A leucine in a long loop of the target, a DUF3168 domain-containing protein from an unclassified Autographiviridae phage, lay within reach of two helices of the starting minibinder. Around it were an isoleucine, two tyrosines and several charged side chains. All structures and binding effects described here came from prediction, and none was measured at the bench.

Target: MARDVSNFIRISIPVSVLRTEPVHEAVKTLTAAAGGGTSWSADGAWFDSEDNLHSESVRVFVWNFHTDDYGKVDAAARQLVERLFEAGEKAVLKERNYDLGIAERARTVPGYAARMLFAPTKH

Starting 87-residue binder: MELLDRLERRLLEHVRTHYDDPEELYFMADVLRNYARVIRDRILREASEEAARIFLEAARRGESEEEIARRLEEALRKYRAIRRREQ

The two are predicted to dock like this:
Amino acid sequence: MARDVSNFIRISIPVSVLRTEPVHEAVKTLTAAAGGGTSWSADGAWFDSEDNLHSESVRVFVWNFHTDDYGKVDAAARQLVERLFEAGEKAVLKERNYDLGIAERARTVPGYAARMLFAPTKH
Amino acid sequence: MELLDRLERRLLEHVRTHYDDPEELYFMADVLRNYARVIRDRILREASEEAARIFLEAARRGESEEEIARRLEEALRKYRAIRRREQ
Repeated sequence: MARDVSNFIRISIPVSVLRTEPVHEAVKTLTAAAGGGTSWSADGAWFDSEDNLHSESVRVFVWNFHTDDYGKVDAAARQLVERLFEAGEKAVLKERNYDLGIAERARTVPGYAARMLFAPTKH
Repeated sequence: MELLDRLERRLLEHVRTHYDDPEELYFMADVLRNYARVIRDRILREASEEAARIFLEAARRGESEEEIARRLEEALRKYRAIRRREQ
């Protein structure tokens, strides 16, 4: 019986940070919770406040998962973001789409969001 | 699995992870409202609408995980009782 895995989370991780043990382990944990994941190489680019172009190599991860796994996947994703901030990332783009599984036409219900998450400010 | 039970589980899982993030609480309220627009089952629709209000109020007030969970559990218990009476 095929399961609907239309839920997803997408996070881009700089290659240098991905190599660190805490981030690598958090990615493995999230992948296990989701039952698998897909990733590919990309380049990220942005302009700083002085109009300088910055770029870096990233790995884009997508985890598709069943609604029944929402709780453990969502918790593992929060942990990954925390590890990214601890590793020095200032901002993380998290995209997601998820389905509560309570309507017969759930695949047509909007559940998408993309948020730029910022590292907590220290004093 | 009964849909009201599934709804309650999903919402409590969201609370456990995100109770302290107002944008995530607002997001869940929006999702619940969107579901309510397409749900044909009156009891499930009304439960989704009440849960949306609970998340919205929690975000505005900064409620604790326990307060939000208690309100959701109480609401879903009410709707389960209504379901039993109508069957």

Below, residues numbered up to 44 belong to the binder, and higher numbers to the target. The starting design served as the first lead.

## Round 1: Arg10 and Glu24

The mutations were Arg10 to Met and Glu24 to Lys. Arg10, in helix 1, had formed a salt bridge with Asp68 and touched Thr67, Tyr70 and Leu100; Glu24, in helix 2, had paired with Arg96 and Arg115. Predicted affinity fell sharply, and the model could not place the binder reliably. Losing both sets of salt bridges, with a lysine now near two arginines, was a plausible cause.

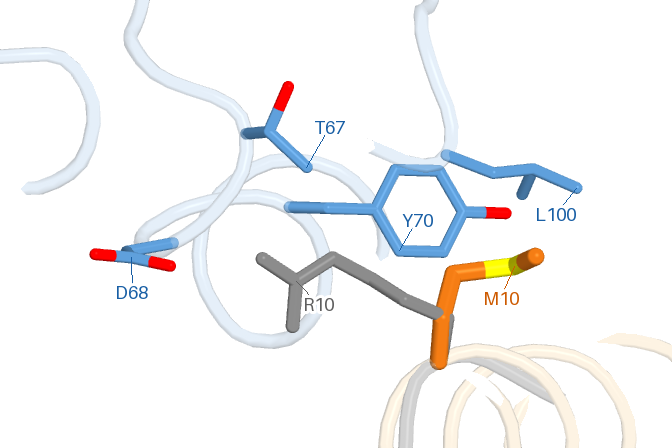
Arg10 to Met overlaid on the earlier pose, with the old side chain gray, the new one orange, and target Thr67, Asp68, Tyr70 and Leu100 blue. These views use one predicted model apiece and draw its polar contacts as dashes; the text counts only contacts that most of the models share.

## Round 2: Asp20 and Met28

Asp20 to Glu lengthened a loop residue paired with Arg78, while Met28 to Ser shortened one resting on Leu100. The variant was predicted to bind much worse and had no dependable pose. Since glutamate kept the charge, lost hydrophobic packing seemed the likelier culprit.

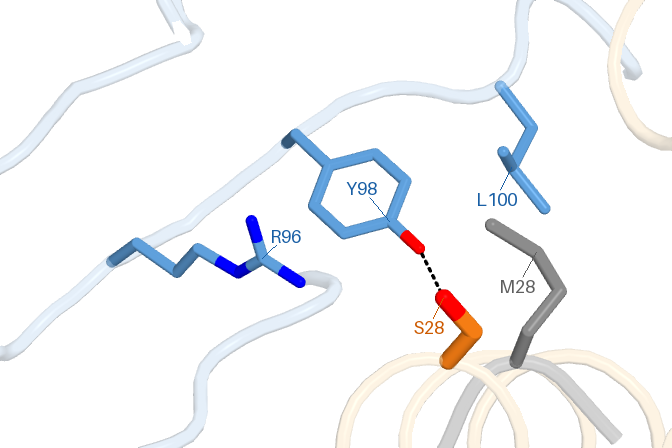
Met28 to Ser near target Arg96, Tyr98 and Leu100.

## Round 3: Arg6 and Asn34

Arg6 to Ser removed a side chain hydrogen-bonded to the Gly101 backbone, and Asn34 to Leu replaced one touching Pro110. The pair was predicted to be deleterious. Its placement was uncertain, but serine was probably too short to reach the target loop.

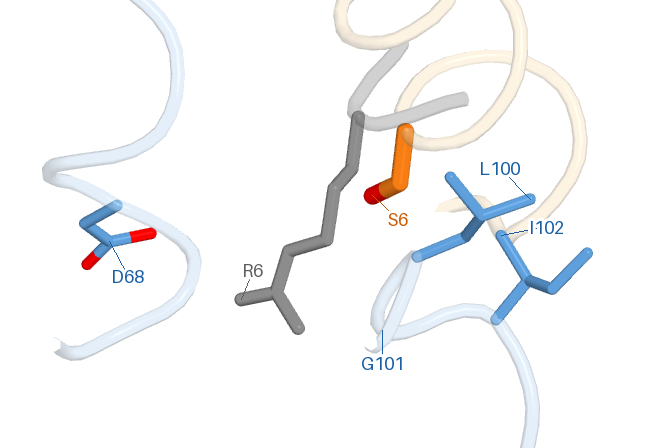
Arg6 to Ser near target Leu100, Gly101 and Ile102.

## Round 4: Thr17 and His18

Next came Thr17 to Leu and His18 to Asn, at the end of helix 1. Thr17 had lain against Asp74 and Arg78, and His18 had hydrogen-bonded to Asp74. Predicted affinity rose, making this the current lead. Leu17 packed on Tyr70 and kept the backbone bond to Arg78, while Asn18 hydrogen-bonded to both. Engaging the tyrosine's ring and hydroxyl together may have helped.

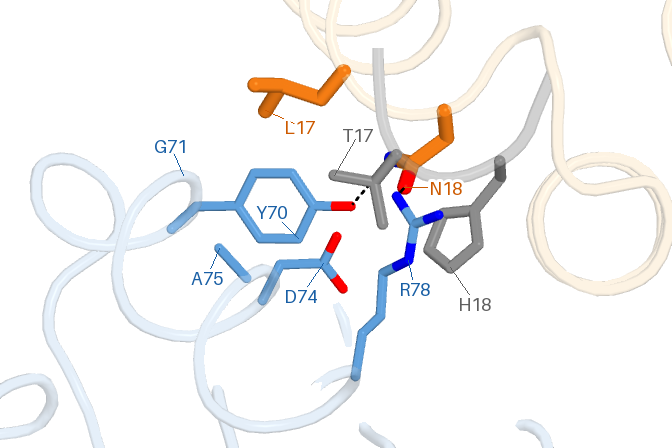
Thr17 to Leu and His18 to Asn beside target Tyr70, Asp74 and Arg78.

## Round 5: Arg6 and Asp30

Arg6 to Leu was combined with Asp30 to Arg. In the current lead, Arg6 bonded to the Gly101 backbone and Asp30 paired with Arg115. The result was expected to be a weaker binder. Leu6 still touched Gly101 but could not hydrogen-bond, and Arg30 found no stable partner, so either lost polar contact could have been responsible.

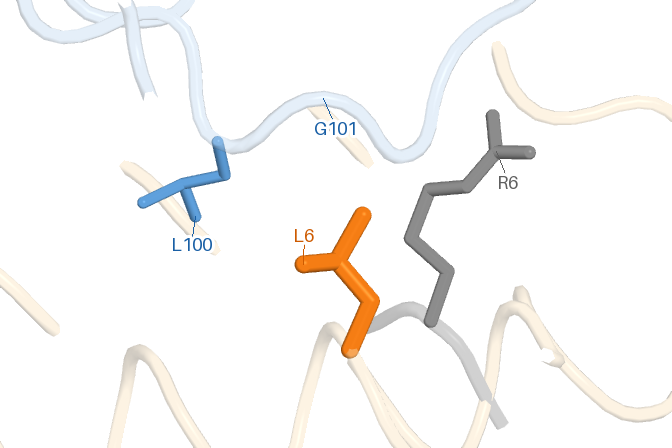
Arg6 to Leu beside target Leu100 and Gly101.

## Round 6: Leu3 and His14

Leu3 to Ala trimmed a residue that only grazed the target loop, and His14 to Phe replaced a hydrogen-bond partner of Tyr70. Together they were predicted to stabilize the complex, and both were carried forward. The binder shifted: Phe14 packed on Tyr70, Arg6 moved from Gly101 to Ile102, and Arg10 bonded to Asp68 and the Leu100 backbone. Nonpolar packing on Tyr70 plausibly contributed, though the trim may also have eased the shift.

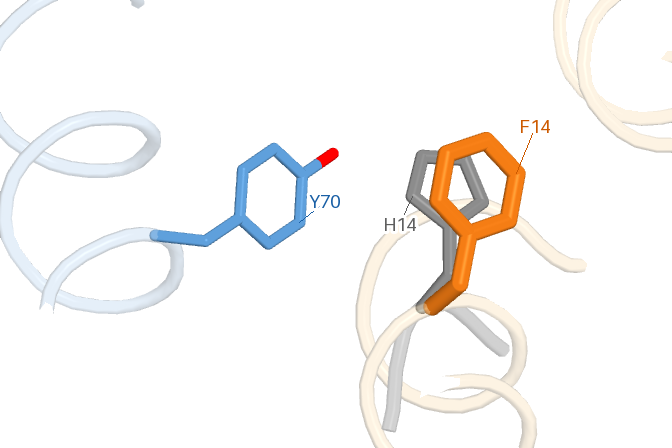
His14 to Phe beside target Tyr70.

## Round 7: Arg6 and Leu7

Arg6 to Phe and Leu7 to Phe altered two neighbors that both leaned on Ile102. The design was predicted to bind far worse, and no convincing pose emerged. Two rigid rings may have crowded the target loop.

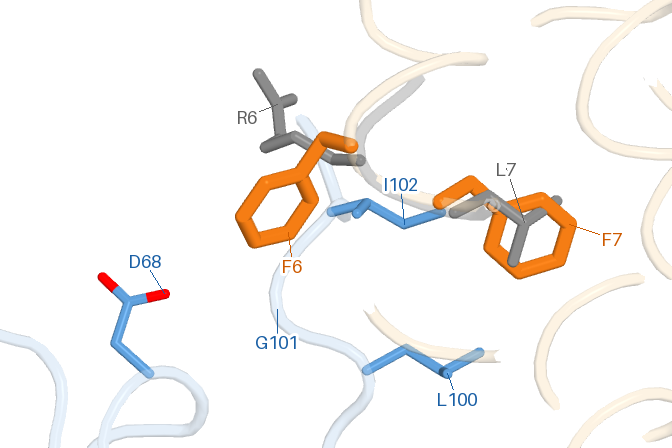
Arg6 to Phe and Leu7 to Phe overlaid on the earlier pose, near target Leu100, Gly101 and Ile102.

## Round 8: Glu23 and Glu24

The mutations were Glu23 to Trp and Glu24 to Val. Glu23 had lain along Arg115, and Glu24 had bridged Arg96 and Arg115. Predicted affinity dropped steeply, leaving the binding mode unresolved. The two arginines presumably needed acidic partners.

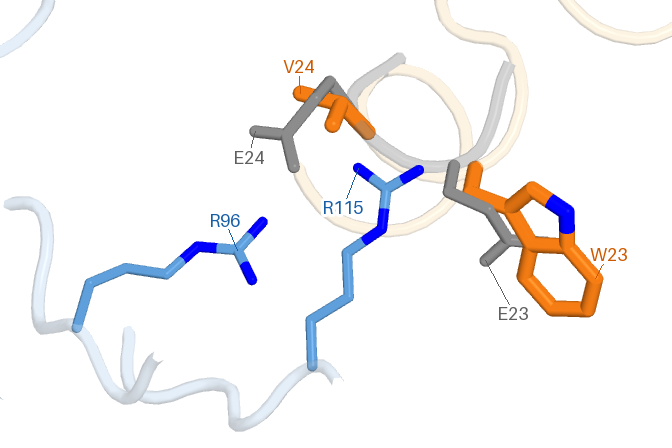
Glu23 to Trp and Glu24 to Val overlaid on the earlier pose, facing target Arg96 and Arg115.

## Round 9: Leu7 and Arg40

Leu7 to Phe, at the Ile102 contact, came with Arg40 to Tyr, at a loop position with no lasting target partner. This was predicted to be strongly deleterious. Phe7 reached Leu100 and Ile102, and Tyr40 touched Arg105, while Arg6 lost Ile102 and Tyr35 lost Val109. The contacts did not clearly explain so large a drop.

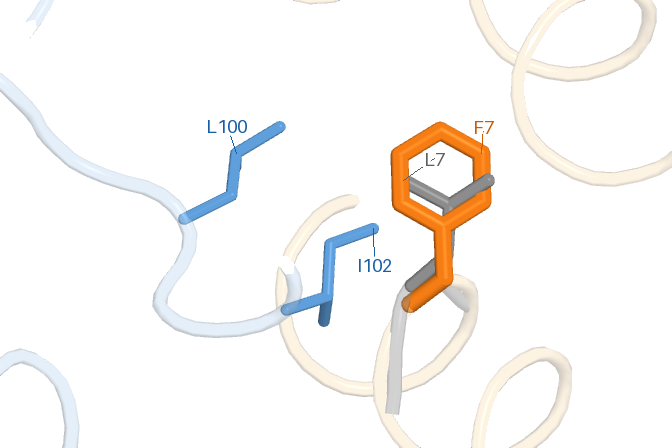
Leu7 to Phe beside target Leu100 and Ile102.

## Round 10: Asp30 and Tyr35

Asp30 to Arg was paired with Tyr35 to Phe. Asp30 by now had no regular partner, whereas Tyr35 covered Leu100, Ile102, Ala103 and Val109. The variant was predicted to bind better and became the current lead. Arg30 hydrogen-bonded to the Tyr112 backbone, Phe35 stayed on Leu100 and Ile102, and Asn34 picked up Val109. Unlike in round 5, Arg30 cost no salt bridge and found a partner, though shedding a hydroxyl in a greasy spot could equally have helped.

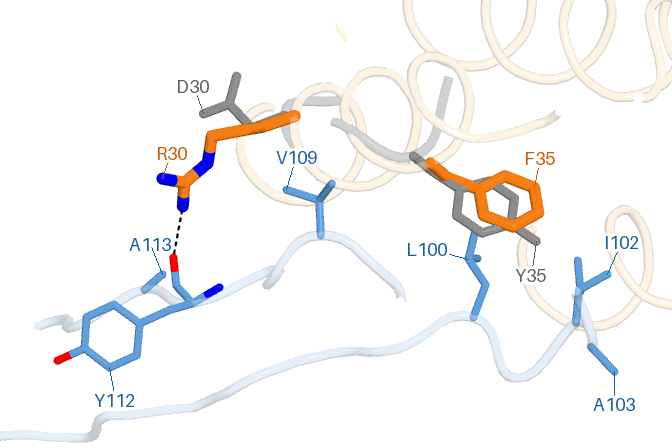
Tyr35 to Phe and Asp30 to Arg near target Leu100, Ile102, Val109 and Tyr112.

## Round 11: Glu13 and Leu44

Glu13 to Asn shortened a residue lying on Tyr70, and Leu44 to Gln changed a helix 3 residue that just brushed Ile102 and Glu104. The pair was predicted to destabilize the complex severely, with no trustworthy pose. Those modest contacts explained little; asparagine's poor helix propensity may have played a part.

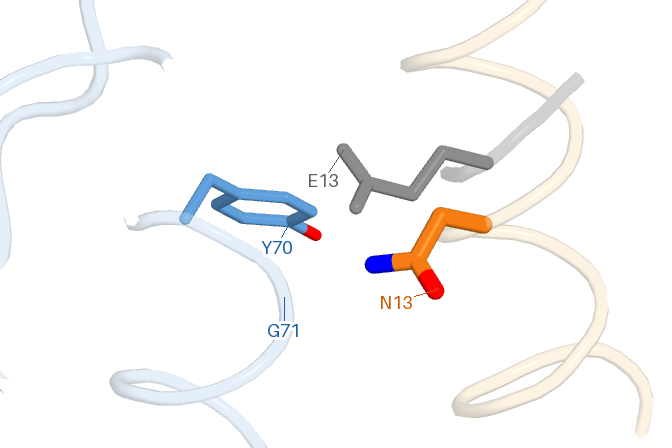
Glu13 to Asn near target Tyr70 and Gly71.

## Round 12: Glu23 and Phe35

Glu23 to Gln neutralized a salt-bridge partner of Arg115, and Phe35 to Glu put a charge where a ring had covered Leu100 and Ile102. A much weaker binder was expected from the model. The pose moved, Gln23 turned to Ala113 and the Pro110 backbone, and Glu35 held no contact. A carboxylate probably suited the hydrophobic loop poorly, compounding the lost salt bridge.

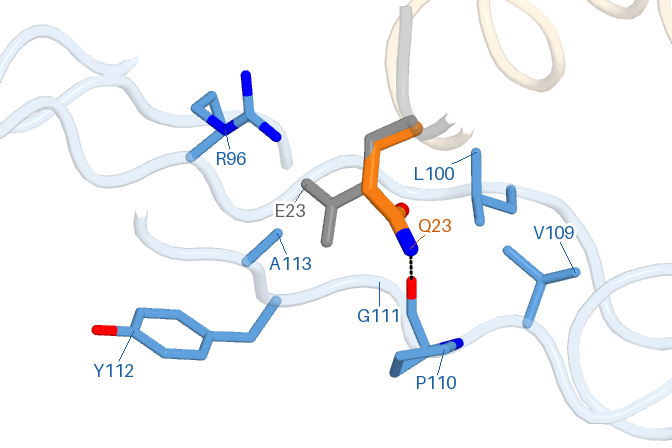
Glu23 to Gln, with the old binder overlaid on the new pose, near target Pro110 and Ala113.

## Round 13: Arg6 and Phe27

Arg6 to Phe, at the Ile102 contact, accompanied Phe27 to Glu. Phe27 had nestled among Arg96, Tyr98, Gly111 and Ala113. Predicted affinity fell a long way, and the binder's position was unclear. Glutamate likely could not replace the ring's broad packing, although Phe6 was also suspect.

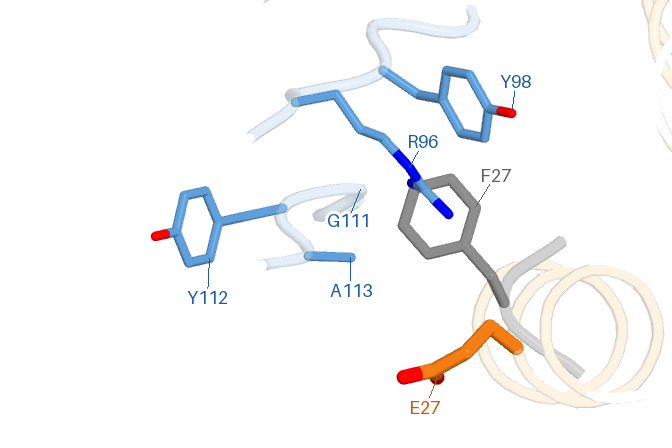
Phe27 to Glu among target Arg96, Tyr98, Gly111 and Ala113.

## Round 14: Leu11 and Leu17

Leu11 to Phe enlarged a residue at the fringe of Leu100, and Leu17 to Glu changed one packed on Tyr70 and Asp74. The design was predicted to bind far worse and lacked a reliable pose. Repulsion between Glu17 and Asp74 was one plausible reason.

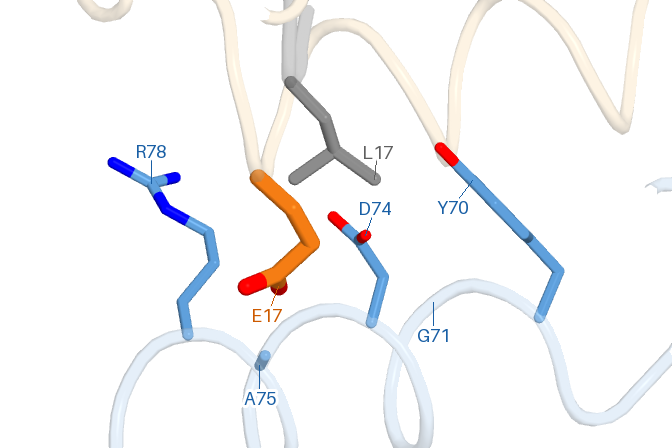
Leu17 to Glu near target Tyr70, Asp74 and Arg78.

## Round 15: Phe14 and Phe27

Phe14 to Leu altered the Tyr70 contact, while Phe27 to Tyr added a hydroxyl to the ring among Arg96, Tyr98, Gly111 and Ala113. The combination was predicted to be roughly neutral, so the current lead stayed. Leu14 touched Tyr70 and Tyr98, and Tyr27 kept the ring's packing while bonding to the Tyr98 and Gly111 backbones. Losses elsewhere, including Leu7 and Val31 on Leu100, may have offset these additions.

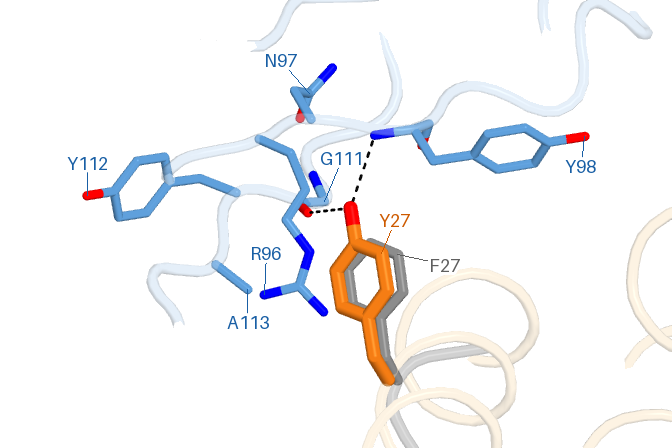
Phe27 to Tyr among target Arg96, Tyr98, Gly111 and Ala113.

## Round 16: Phe14 and Phe27

The same two rings, one on Tyr70 and one against the target's strands, were mutated as Phe14 to His and Phe27 to Gln. This was predicted to destabilize the complex greatly. His14 touched Tyr98 instead, Gln27 made only a bond to the Ala114 backbone, and Arg10 lost Asp68. Compared with round 15, the result suggested that this pair of positions needed nonpolar surface.

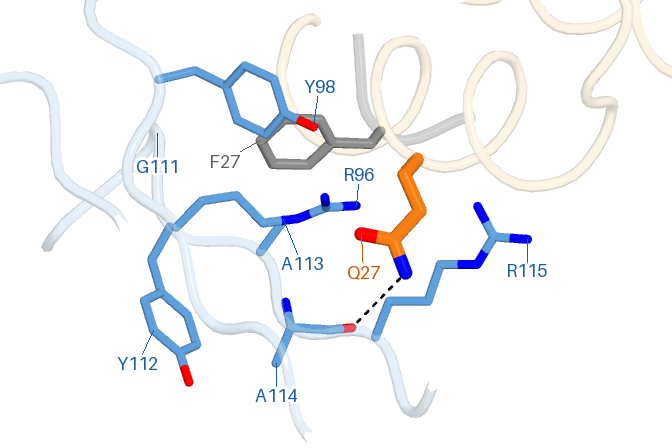
Phe27 to Gln near target Arg96, Tyr98, Ala113 and Ala114.

## Round 17: Phe27 and Phe35

Phe27 to Leu shrank the ring packed on Arg96, Tyr98, Gly111 and Ala113, and Phe35 to Trp enlarged the one on Leu100 and Ile102. Predicted affinity fell heavily. Leu27 retained only Arg96 and Ala113. Trp35 added contacts with Tyr98, Asp99 and Pro110, yet Arg10 lost its bonds to Asp68 and Leu100. Leucine may have underfilled its site while tryptophan disturbed the neighboring helix.

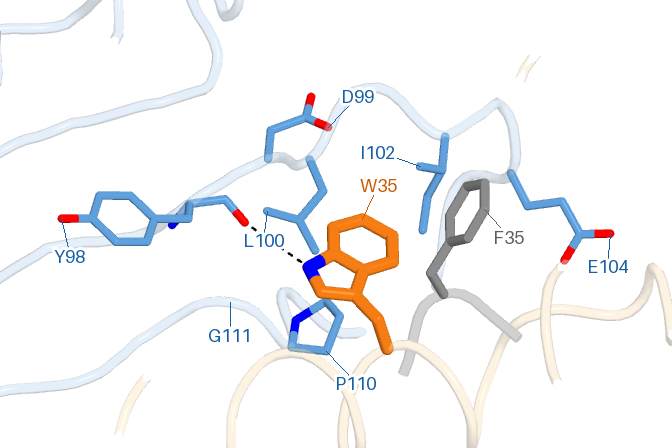
Phe35 to Trp beside target Tyr98, Leu100, Ile102 and Pro110.

## What the target favored

The best design came from round 10 and carried Leu3 to Ala, His14 to Phe, Thr17 to Leu, His18 to Asn, Asp30 to Arg and Tyr35 to Phe. It was predicted to bind far better than the start, with a confidently modelled interface.

Final sequence: MEALDRLERRLLEFVRLNYDDPEELYFMARVLRNFARVIRDRILREASEEAARIFLEAARRGESEEEIARRLEEALRKYRAIRRREQ

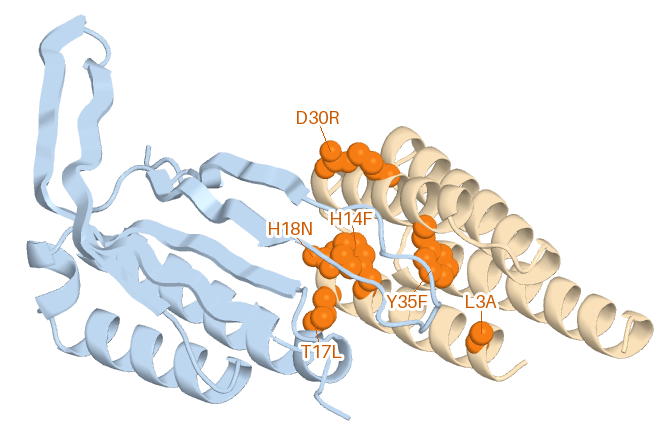
The final complex, with the target pale blue, the binder pale orange and side chains that differ from the start as orange spheres.

Because mutations came in pairs, single-position preferences remained inferences. The predictions favored nonpolar cover for the target's Leu100 and Ile102, supplied by Leu7, Val31 and Phe35. They favored Phe or Leu at binder position 14 and Leu at 17 against Tyr70, with Asn18 hydrogen-bonding alongside. Position 27 did best with Phe or Tyr, next to Met28 on Tyr98.

Around that core, the predictions favored Arg10 facing Asp68, Glu23 and Glu24 facing the Arg96 and Arg115 patch, Arg6 along the target loop, and Arg30 within reach of the Tyr112 backbone. They disfavored stripping those charges, placing acids at 17, 27 or 35, dropping the aromatic ring at 27, and adding bulk with Phe at 6 or 7 or Trp at 35.